The starting design is an antibody Fv that sits against a largely helical face of an ACB domain-containing protein from Bacteroidota.

Target sequence: MDKKVLHKEFEDAFRRVSNSSQEFPPDVLLQFYALYKQATQKNTFSHNEGEHELVSAFKINALLQVKGMTEDEAMEAYVEAAKKYL

Starting design: VH: EVQLLESGGGLVQPGGSLRLSCAASGFTFGLDLMSWVRQAPGKGLEWVSSIITLDGDAYYADSVKGRFTISRDNSKNTLYLQMNSLRAEDTAVYYCARLPFLGVGAESNGLVWGQGTTVTVSS VL: QAVLTQPASLSASPGASASLTCTLRSGVSVGDFDIYWYQQKPGSPPQYLLRYNSDSNKQQGSGVPSRFSGSKDASANAGILLISGLQSEDEADYYCMIQHYPTAVFGGGTKLTVL

The predicted pose of the binder on its target:
Amino acid sequence: MDKKVLHKEFEDAFRRVSNSSQEFPPDVLLQFYALYKQATQKNTFSHNEGEHELVSAFKINALLQVKGMTEDEAMEAYVEAAKKYL
Amino acid sequence: EVQLLESGGGLVQPGGSLRLSCAASGFTFGLDLMSWVRQAPGKGLEWVSSIITLDGDAYYADSVKGRFTISRDNSKNTLYLQMNSLRAEDTAVYYCARLPFLGVGAESNGLVWGQGTTVTVSS
Amino acid sequence: QAVLTQPASLSASPGASASLTCTLRSGVSVGDFDIYWYQQKPGSPPQYLLRYNSDSNKQQGSGVPSRFSGSKDASANAGILLISGLQSEDEADYYCMIQHYPTAVFGGGTKLTVL
């Protein structure tokens, strides 16, 4: 997939999820957030902040599943998640 | 019903400090984008700061970086703004707001502003 | 140049329509953003009116009358708030906002007077 097309699809999907009137289940919300952070290089999963140590095991599992993805892989996964849940 | 209630405003001299609080009810902090927006007398709305309540990632307007600190206590369902080194231009009504983020707060009932708390910075 | 520009004031007659514009600066395309609209009456906090991205991706605020609607004018690079059937209680300040996640940017506001 062309990088320009992928990035636009990701931005559109992020905007649609962010403005959805659905109340996504907590695990789905965390999946979207983890993918967003990975896709935008906001890798707080590896920060020294103790805040993610307070995250439930459920939330930690979602974060671990995206660790190691490239930005583009995370964007693709986000777009696919948006298709599944929207 | 989602409600936000600000407190902690007051009169303070330049260089002084204040801590604002915002008590939230009708929802519990999770993956929320909580924000402070201010309005100087006779002026428009200005975004000041936001925090993602899940992990505490915080963001600031250039005009307040290094002087203001946003924080939250998820166990108390409360948002804070610590304001240091206050200046006359910080005089404003400060609103607490829940901004849309990842489907949270996007519905009409979750997009709410508090009543505001007034900060006056004057000699 | 401000990111969002709104005319400072606008007047319209009761029963008429008002078209409030929110123009994005050069290099920031209206097509890439949701445009949020807020109403503020004197002495009160802002109240959410609606969000508009496209006809298939929009949201009306709870309790906001259907005579309030959003649109975009791509050629003017602007979001538009249309208020039809103007009533005296529509006299207020109107702000647009966009989110540059996780931050927000507000327009300067338009004072709508209903004469």
């Amino acid at each position: 997939m062309d990088k320009k097309v992928l990035h636009k699809e990701f931005e559109d999907a992020f905007r649609r999820v962010s403005n959805s009137s659905q109340e996504f289940p907590p695990d789905v919300l965390l999946q979207f957030y983890a993918l967003y952070k990975q896709a935008t290089q906001k890798n707080t999963f590896s920060h020294n902040e103790g805040e993610h140590e307070l995250v439930s095991a459920f939330k930690i599992n979602a974060l671990l599943q995206v660790k190691g993805m490239t930005e583009d892989e995370a964007m693709e996964a986000y777009v696919e998640a948006a298709k599944k849940y929207l | 019903e989602v409600q936000l209630l600000e407190s902690g405003g007051g009169l303070v001299q330049p260089g002084g400090s204040l801590r604002l609080s915002c008590a939230a009810s009708g929802f519990t902090f999770g993956l929320d984008l909580m924000s402070w927006v201010r309005q100087a007398p006779g002026k428009g709305l200005e975004w000041v700061s936001s925090i993602i309540t899940l992990d505490g990632d915080a963001y600031y307007a250039d005009s307040v970086k290094g002087r203001f600190t946003i924080s939250r206590d998820n166990s108390k369902n409360t948002l804070y703004l610590q304001m240091n080194s206050l200046r006359a231009e910080d005089t404003a009504v400060y609103y607490c707001a829940r901004l849309p983020f990842l489907g949270v707060g996007a519905e009409s009932n979750g997009l709410v502003w508090g009543q505001g708390t007034t900060v006056t910075v004057s000699s | 140049q401000a990111v969002l520009t709104q005319p400072a004031s606008l007047s319209a007659s009761p029963g008429a329509s008002a078209s409030l514009t929110c123009t994005l600066r050069s290099g920031v395309s209206v097509g890439d953003f949701d445009i949020y609209w807020y109403q503020q009456k004197p002495g009160s906090p802002p109240q959410y009116l609606l969000r508009y991205n496209s006809d298939s991706n929009k949201q009306q605020g709870s309790g906001v009358p259907s005579r309030f609607s959003g649109s975009k004018d791509a050629s003017a690079n602007a979001g538009i708030l249309l208020i039809s059937g103007l009533q005296s209680e529509d006299e207020a300040d109107y702000y647009c906002m966009i989110q540059h996640y996780p931050t927000a940017v507000f327009g300067g506001g338009t004072k709508l007077t209903v004469l």

Nothing here is measured in a laboratory: the structures and the effect of each mutation are computed predictions. Numbering is sequential along each chain, with no antibody scheme. Binder residues are marked VH or VL, and all others belong to the target.

CDR-H3 lies against Phe14, Leu29, Phe32 and Tyr33, while CDR-H2 meets Tyr33 and Lys37. The light chain contacts the stretch from Lys8 to Asn19. Each variant makes one mutation in the template, the best design so far, and is compared with it.

The first mutation is VH Leu102→Tyr, in CDR-H3. The leucine nestles against Phe14, Phe32 and Tyr33, and a backbone hydrogen bond links it to Ser18. The variant is predicted to bind worse and is dropped. No reliable bound structure emerges, so we can only infer that this aromatic pocket suits leucine better than a larger ring with a polar tip.

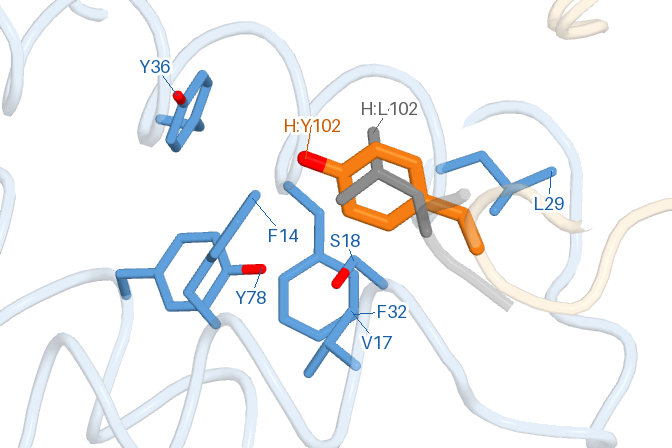
VH Leu102→Tyr, with the old side chain in gray, the new one in orange, and target residues including Phe14, Ser18 and Phe32 in blue. Throughout, dashed lines are the polar contacts of just the one model drawn; only those that persist from model to model count as bonds in the text.

Further along the loop, VH Val104→Tyr replaces a small branched side chain that rests on Leu29. Predicted binding is worse, so valine stays. Again the complex cannot be placed with confidence, though tyrosine may simply need more room than the site offers.

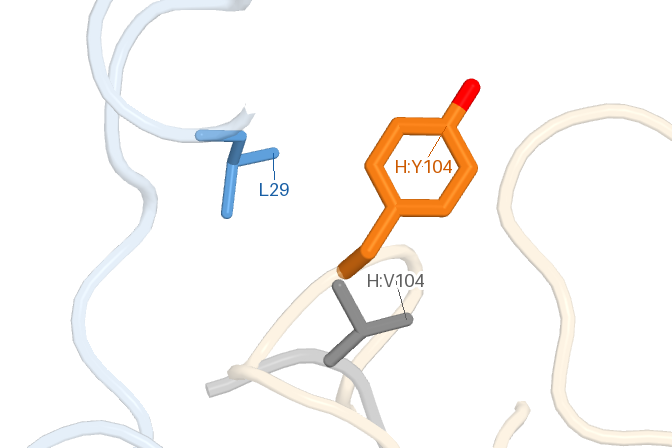
VH Val104→Tyr beside target Leu29.

In CDR-L2, VL Asn53→Asp puts a negative charge on a residue that only grazes Arg15. This variant is predicted to bind better and becomes the template. The aspartate forms a salt bridge with Arg15, as does VL Asp34 now. Elsewhere, VH Glu107 no longer sits near the like-charged Glu23, and VH Val104 loses touch with Leu29. Since asparagine and aspartate are nearly the same shape, charge is the likely source of the gain.

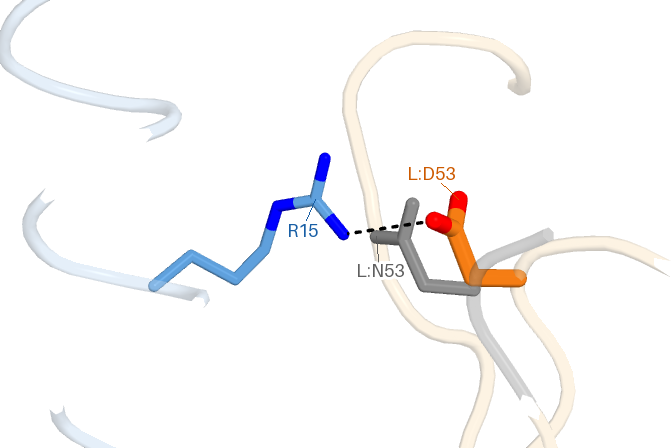
VL Asn53→Asp beside target Arg15.

VH Leu54→Phe enlarges a CDR-H2 residue that leans on Tyr33 and Lys59 and shares a backbone hydrogen bond with the latter. Predicted binding is about the same, and the template keeps leucine. The ring retains those contacts and adds Leu30, Val55 and Phe58, but VH Leu102 comes away from Phe14. Gain and loss may cancel.

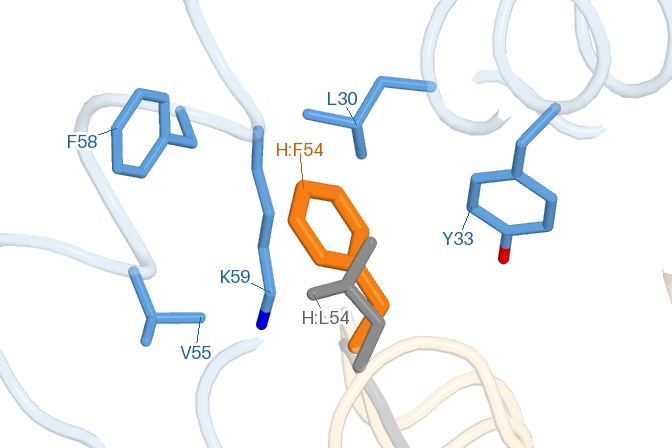
VH Leu54→Phe among target Leu30, Tyr33, Val55, Phe58 and Lys59.

VH Gly103→Phe adds a side chain where CDR-H3 hydrogen-bonds, backbone to backbone, with Val17 and Ser18. The variant is predicted to bind worse and is set aside. The ring reaches Leu29, Phe32 and Tyr33, but the backbone bonds disappear, as do the contacts of VH Leu54 with Lys59 and VL Tyr101 with Ser18. Glycine probably permits a close approach that extra hydrophobic contact cannot replace.

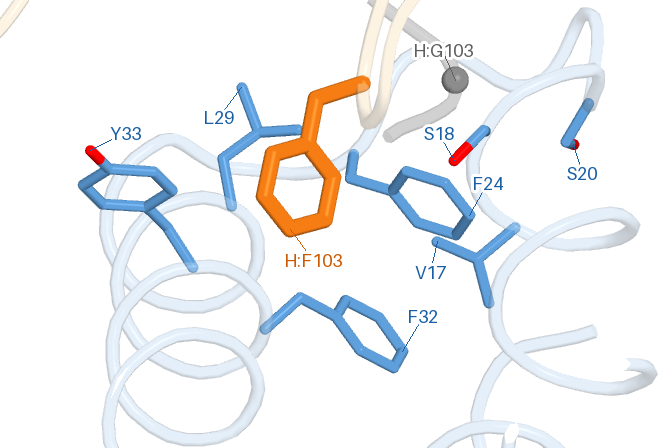
VH Gly103→Phe with target residues including Val17, Ser18, Leu29, Phe32 and Tyr33.

In CDR-L1, VL Asp34→Trp replaces a residue that lies against Arg15, pairs with its charge and hydrogen-bonds to Asn19. Binding is predicted to be worse, so aspartate remains. Tryptophan rests on Asn19 and VH Val104 regains Leu29, but these contacts apparently do not repay the lost salt bridge and hydrogen bond.

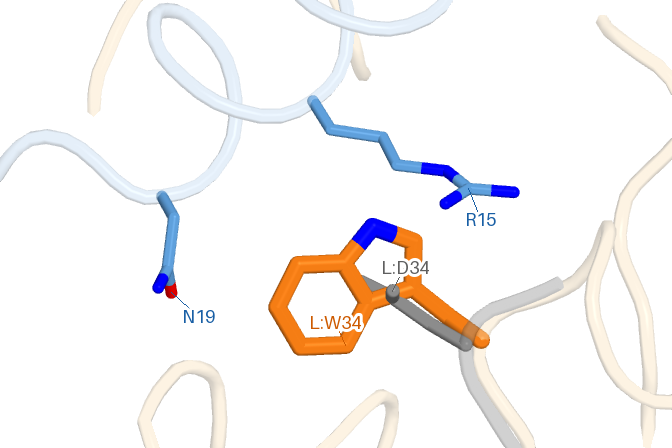
VL Asp34→Trp near target Arg15 and Asn19, with the old binder laid onto the new pose.

Nearby, VL Tyr36→Gln changes another hydrogen-bond partner of Asn19. Predicted binding is essentially unchanged, and the mutation is not kept. Glutamine finds no lasting contact, the VL Asp34 bridge to Arg15 opens, and VL Tyr101 leaves Ser18. New contacts may compensate: VH Asp55 with Asn48, VH Leu102 with Phe32, and VL Tyr101 with the target's own Tyr36.

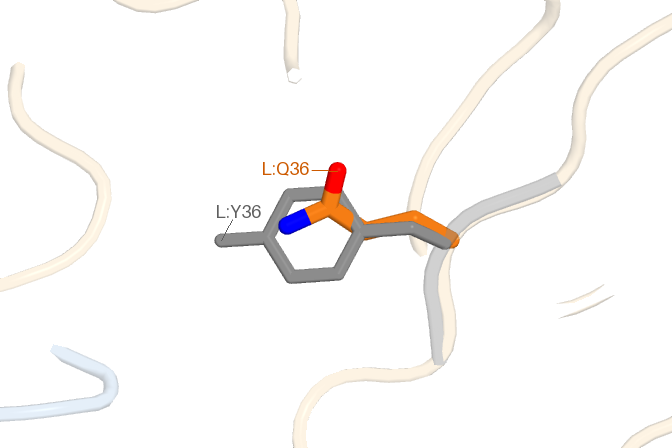
VL Tyr36→Gln, with the old binder laid onto the new pose and no target residue near enough to draw.

VL Asn57→Tyr alters a CDR-L2 position that has no consistent contact with the target. The variant is predicted to bind better, and this tyrosine joins VL Asp53 in the template. Its ring lies against Arg16, plausibly helping because aromatic faces pair well with arginine's flat, charged end. CDR-H3 also picks up contacts with Phe32, Leu29 and Asn19, while VL Asp34 gives up its hydrogen bond to Asn19.

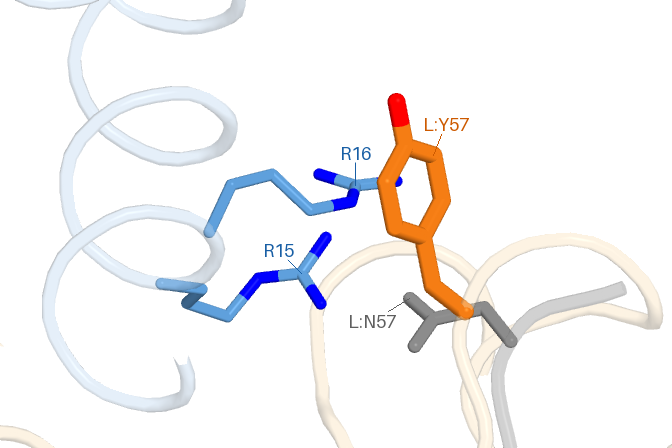
VL Asn57→Tyr beside target Arg15 and Arg16.

VH Leu102→Arg returns to the CDR-H3 leucine, now surrounded by Phe14, Phe32, Tyr33 and Tyr78. This variant is predicted to bind far worse and is discarded. The binder shifts, and the arginine lies on Phe14 and Ser18, close to the positive Arg15. VH Phe101 loses Phe14 and target Tyr36, and VH Gly103 loses its bond to Val17. Together with the tyrosine variant, this suggests a pocket that wants a moderately sized, wholly nonpolar occupant.

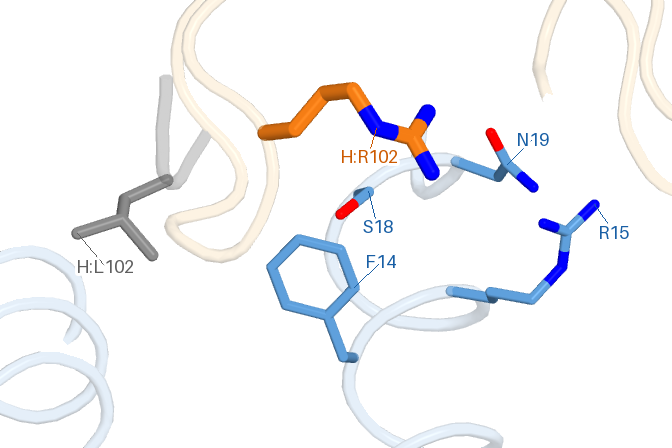
VH Leu102→Arg near target Phe14, Arg15, Ser18 and Asn19, with the old binder laid onto the new pose.

Also in CDR-H3, VH Pro100→Leu replaces a residue that just brushes Ser18 and Asn19. The prediction is for worse binding, so proline stays. Leucine touches the same pair just as lightly. Although the light chain gains contacts, CDR-H3 residues lose theirs with target Tyr36, Tyr78 and Asn19. Proline's rigidity may hold the loop in shape.

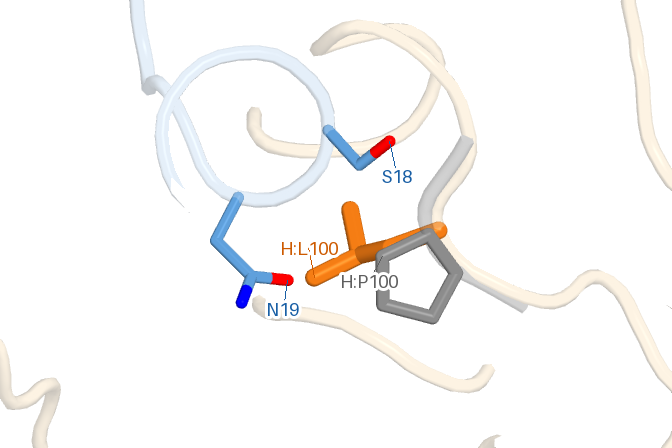
VH Pro100→Leu beside target Ser18 and Asn19.

One position earlier, VH Leu99→Lys places a charge where leucine makes no sustained target contact. The variant is predicted to bind about as well as the template, which stands. Lysine skims Asn19, and VH Asn109 and VL Asp34 gain hydrogen bonds to that residue. Lost contacts with Tyr33 and Ser18 may offset these.

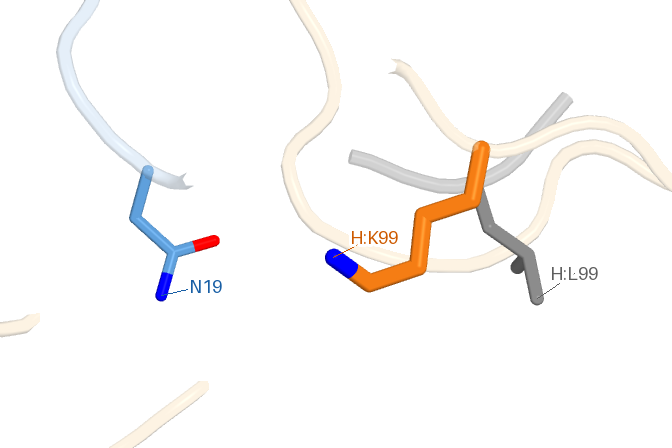
VH Leu99→Lys beside target Asn19.

In CDR-H2, VH Asp55→Asn neutralizes a residue that touches Tyr33, hydrogen-bonds to it and forms a salt bridge with Lys37. Predicted binding is far worse, and aspartate is retained. There is no dependable complex to inspect, but so small a change in shape points to the charge pairing with Lys37 as the likely loss.

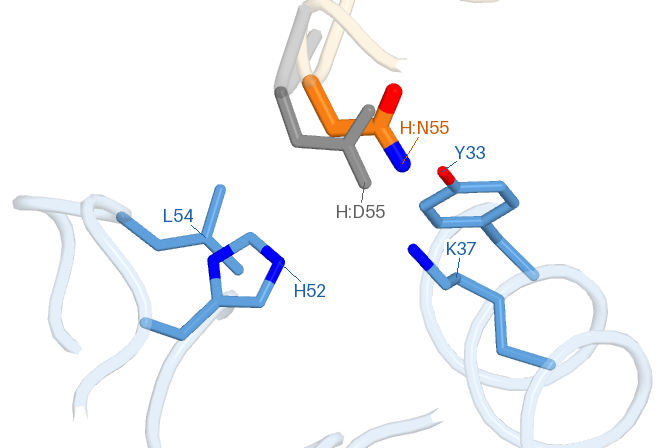
VH Asp55→Asn near target Tyr33, Lys37, His52 and Leu54, with the variant laid onto the earlier design's pose.

VL Phe33→Trp enlarges a CDR-L1 ring that makes only glancing contact with Arg15. The variant is predicted to bind worse and is left behind. Tryptophan meets Arg15 no more firmly, VL Asp34 regains its bond to Asn19, and VH Phe101 loses target Tyr36. These contacts do not clearly explain the result.

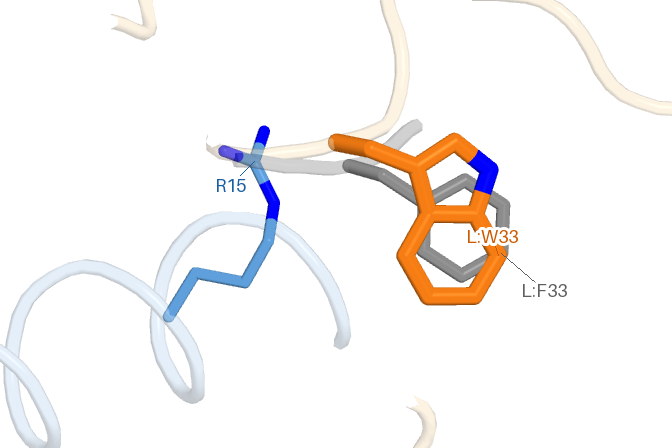
VL Phe33→Trp beside target Arg15.

In CDR-L3, VL Pro102→Glu replaces a proline that scarcely reaches target Tyr36. Binding is predicted to be better, and the mutation enters the template. Glutamate lies along that tyrosine, hydrogen-bonds to it and forms a salt bridge with Lys42. VL Tyr101 gains Phe10 and Glu11, and VH Leu102 gains target Tyr36, though some heavy-chain contacts with Tyr33 and Ser18 lapse. A long acidic side chain seems well matched to a hydroxyl and an amine lying near each other.

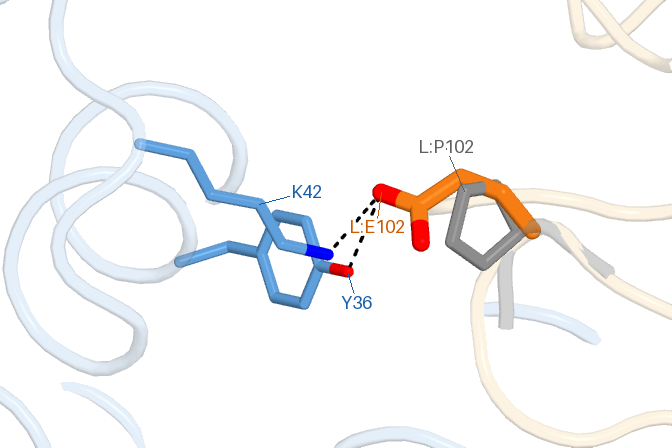
VL Pro102→Glu beside target Tyr36 and Lys42.

VL Asp53→Gln revisits the CDR-L2 aspartate, which by now bridges to both Arg15 and Arg16. The variant is predicted to bind worse, so aspartate stays. Glutamine holds no steady contact, VL Asp34 loses its bridge to Arg15, and VL Tyr101 loses its hydrogen bond to Glu11. Both neutral amides rank below aspartate here, which supports charge as the explanation.

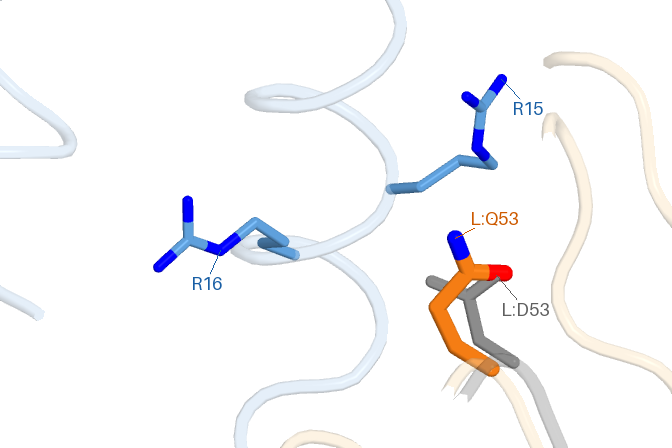
VL Asp53→Gln beside target Arg15 and Arg16.

The best design overall carries VL Asn53→Asp, VL Asn57→Tyr and VL Pro102→Glu. It is predicted to bind far better than the start, with a confidently modelled interface.

Final design: VH: EVQLLESGGGLVQPGGSLRLSCAASGFTFGLDLMSWVRQAPGKGLEWVSSIITLDGDAYYADSVKGRFTISRDNSKNTLYLQMNSLRAEDTAVYYCARLPFLGVGAESNGLVWGQGTTVTVSS VL: QAVLTQPASLSASPGASASLTCTLRSGVSVGDFDIYWYQQKPGSPPQYLLRYDSDSYKQQGSGVPSRFSGSKDASANAGILLISGLQSEDEADYYCMIQHYETAVFGGGTKLTVL

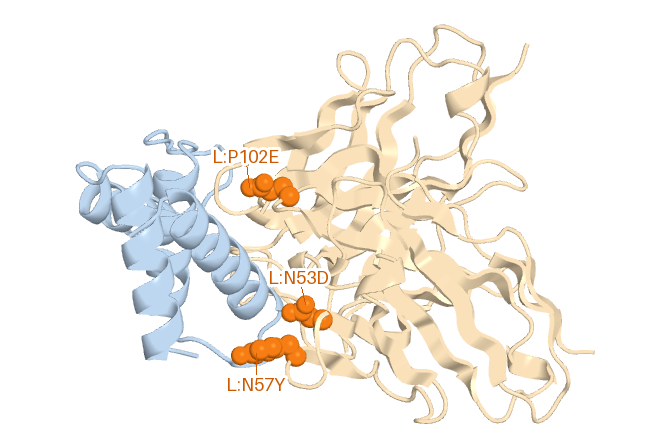
The final complex, with the target in pale blue, the binder in pale orange, and the side chains that differ from the start as orange spheres.

For this target, the predictions favor a snug hydrophobic center flanked by acidic side chains. The center wants leucine at VH 102 in the aromatic pocket, glycine at VH 103 for backbone pairing, a compact valine at VH 104 and proline at VH 100. Around it, the favored acids are VH Asp55 facing Lys37, VL Asp34 facing Arg15, VL Asp53 facing Arg15 and Arg16, and VL Glu102 facing Lys42. Tyrosine at VL 57 adds an aromatic surface for Arg16.

VH 54, VH 99 and VL 36 each tolerate the one substitution tried, without benefit. The predictions argue against adding rings at VH 102 to 104, putting a positive charge at VH 102, placing tryptophan at VL 33 or 34, and neutralizing VH Asp55 or VL Asp53.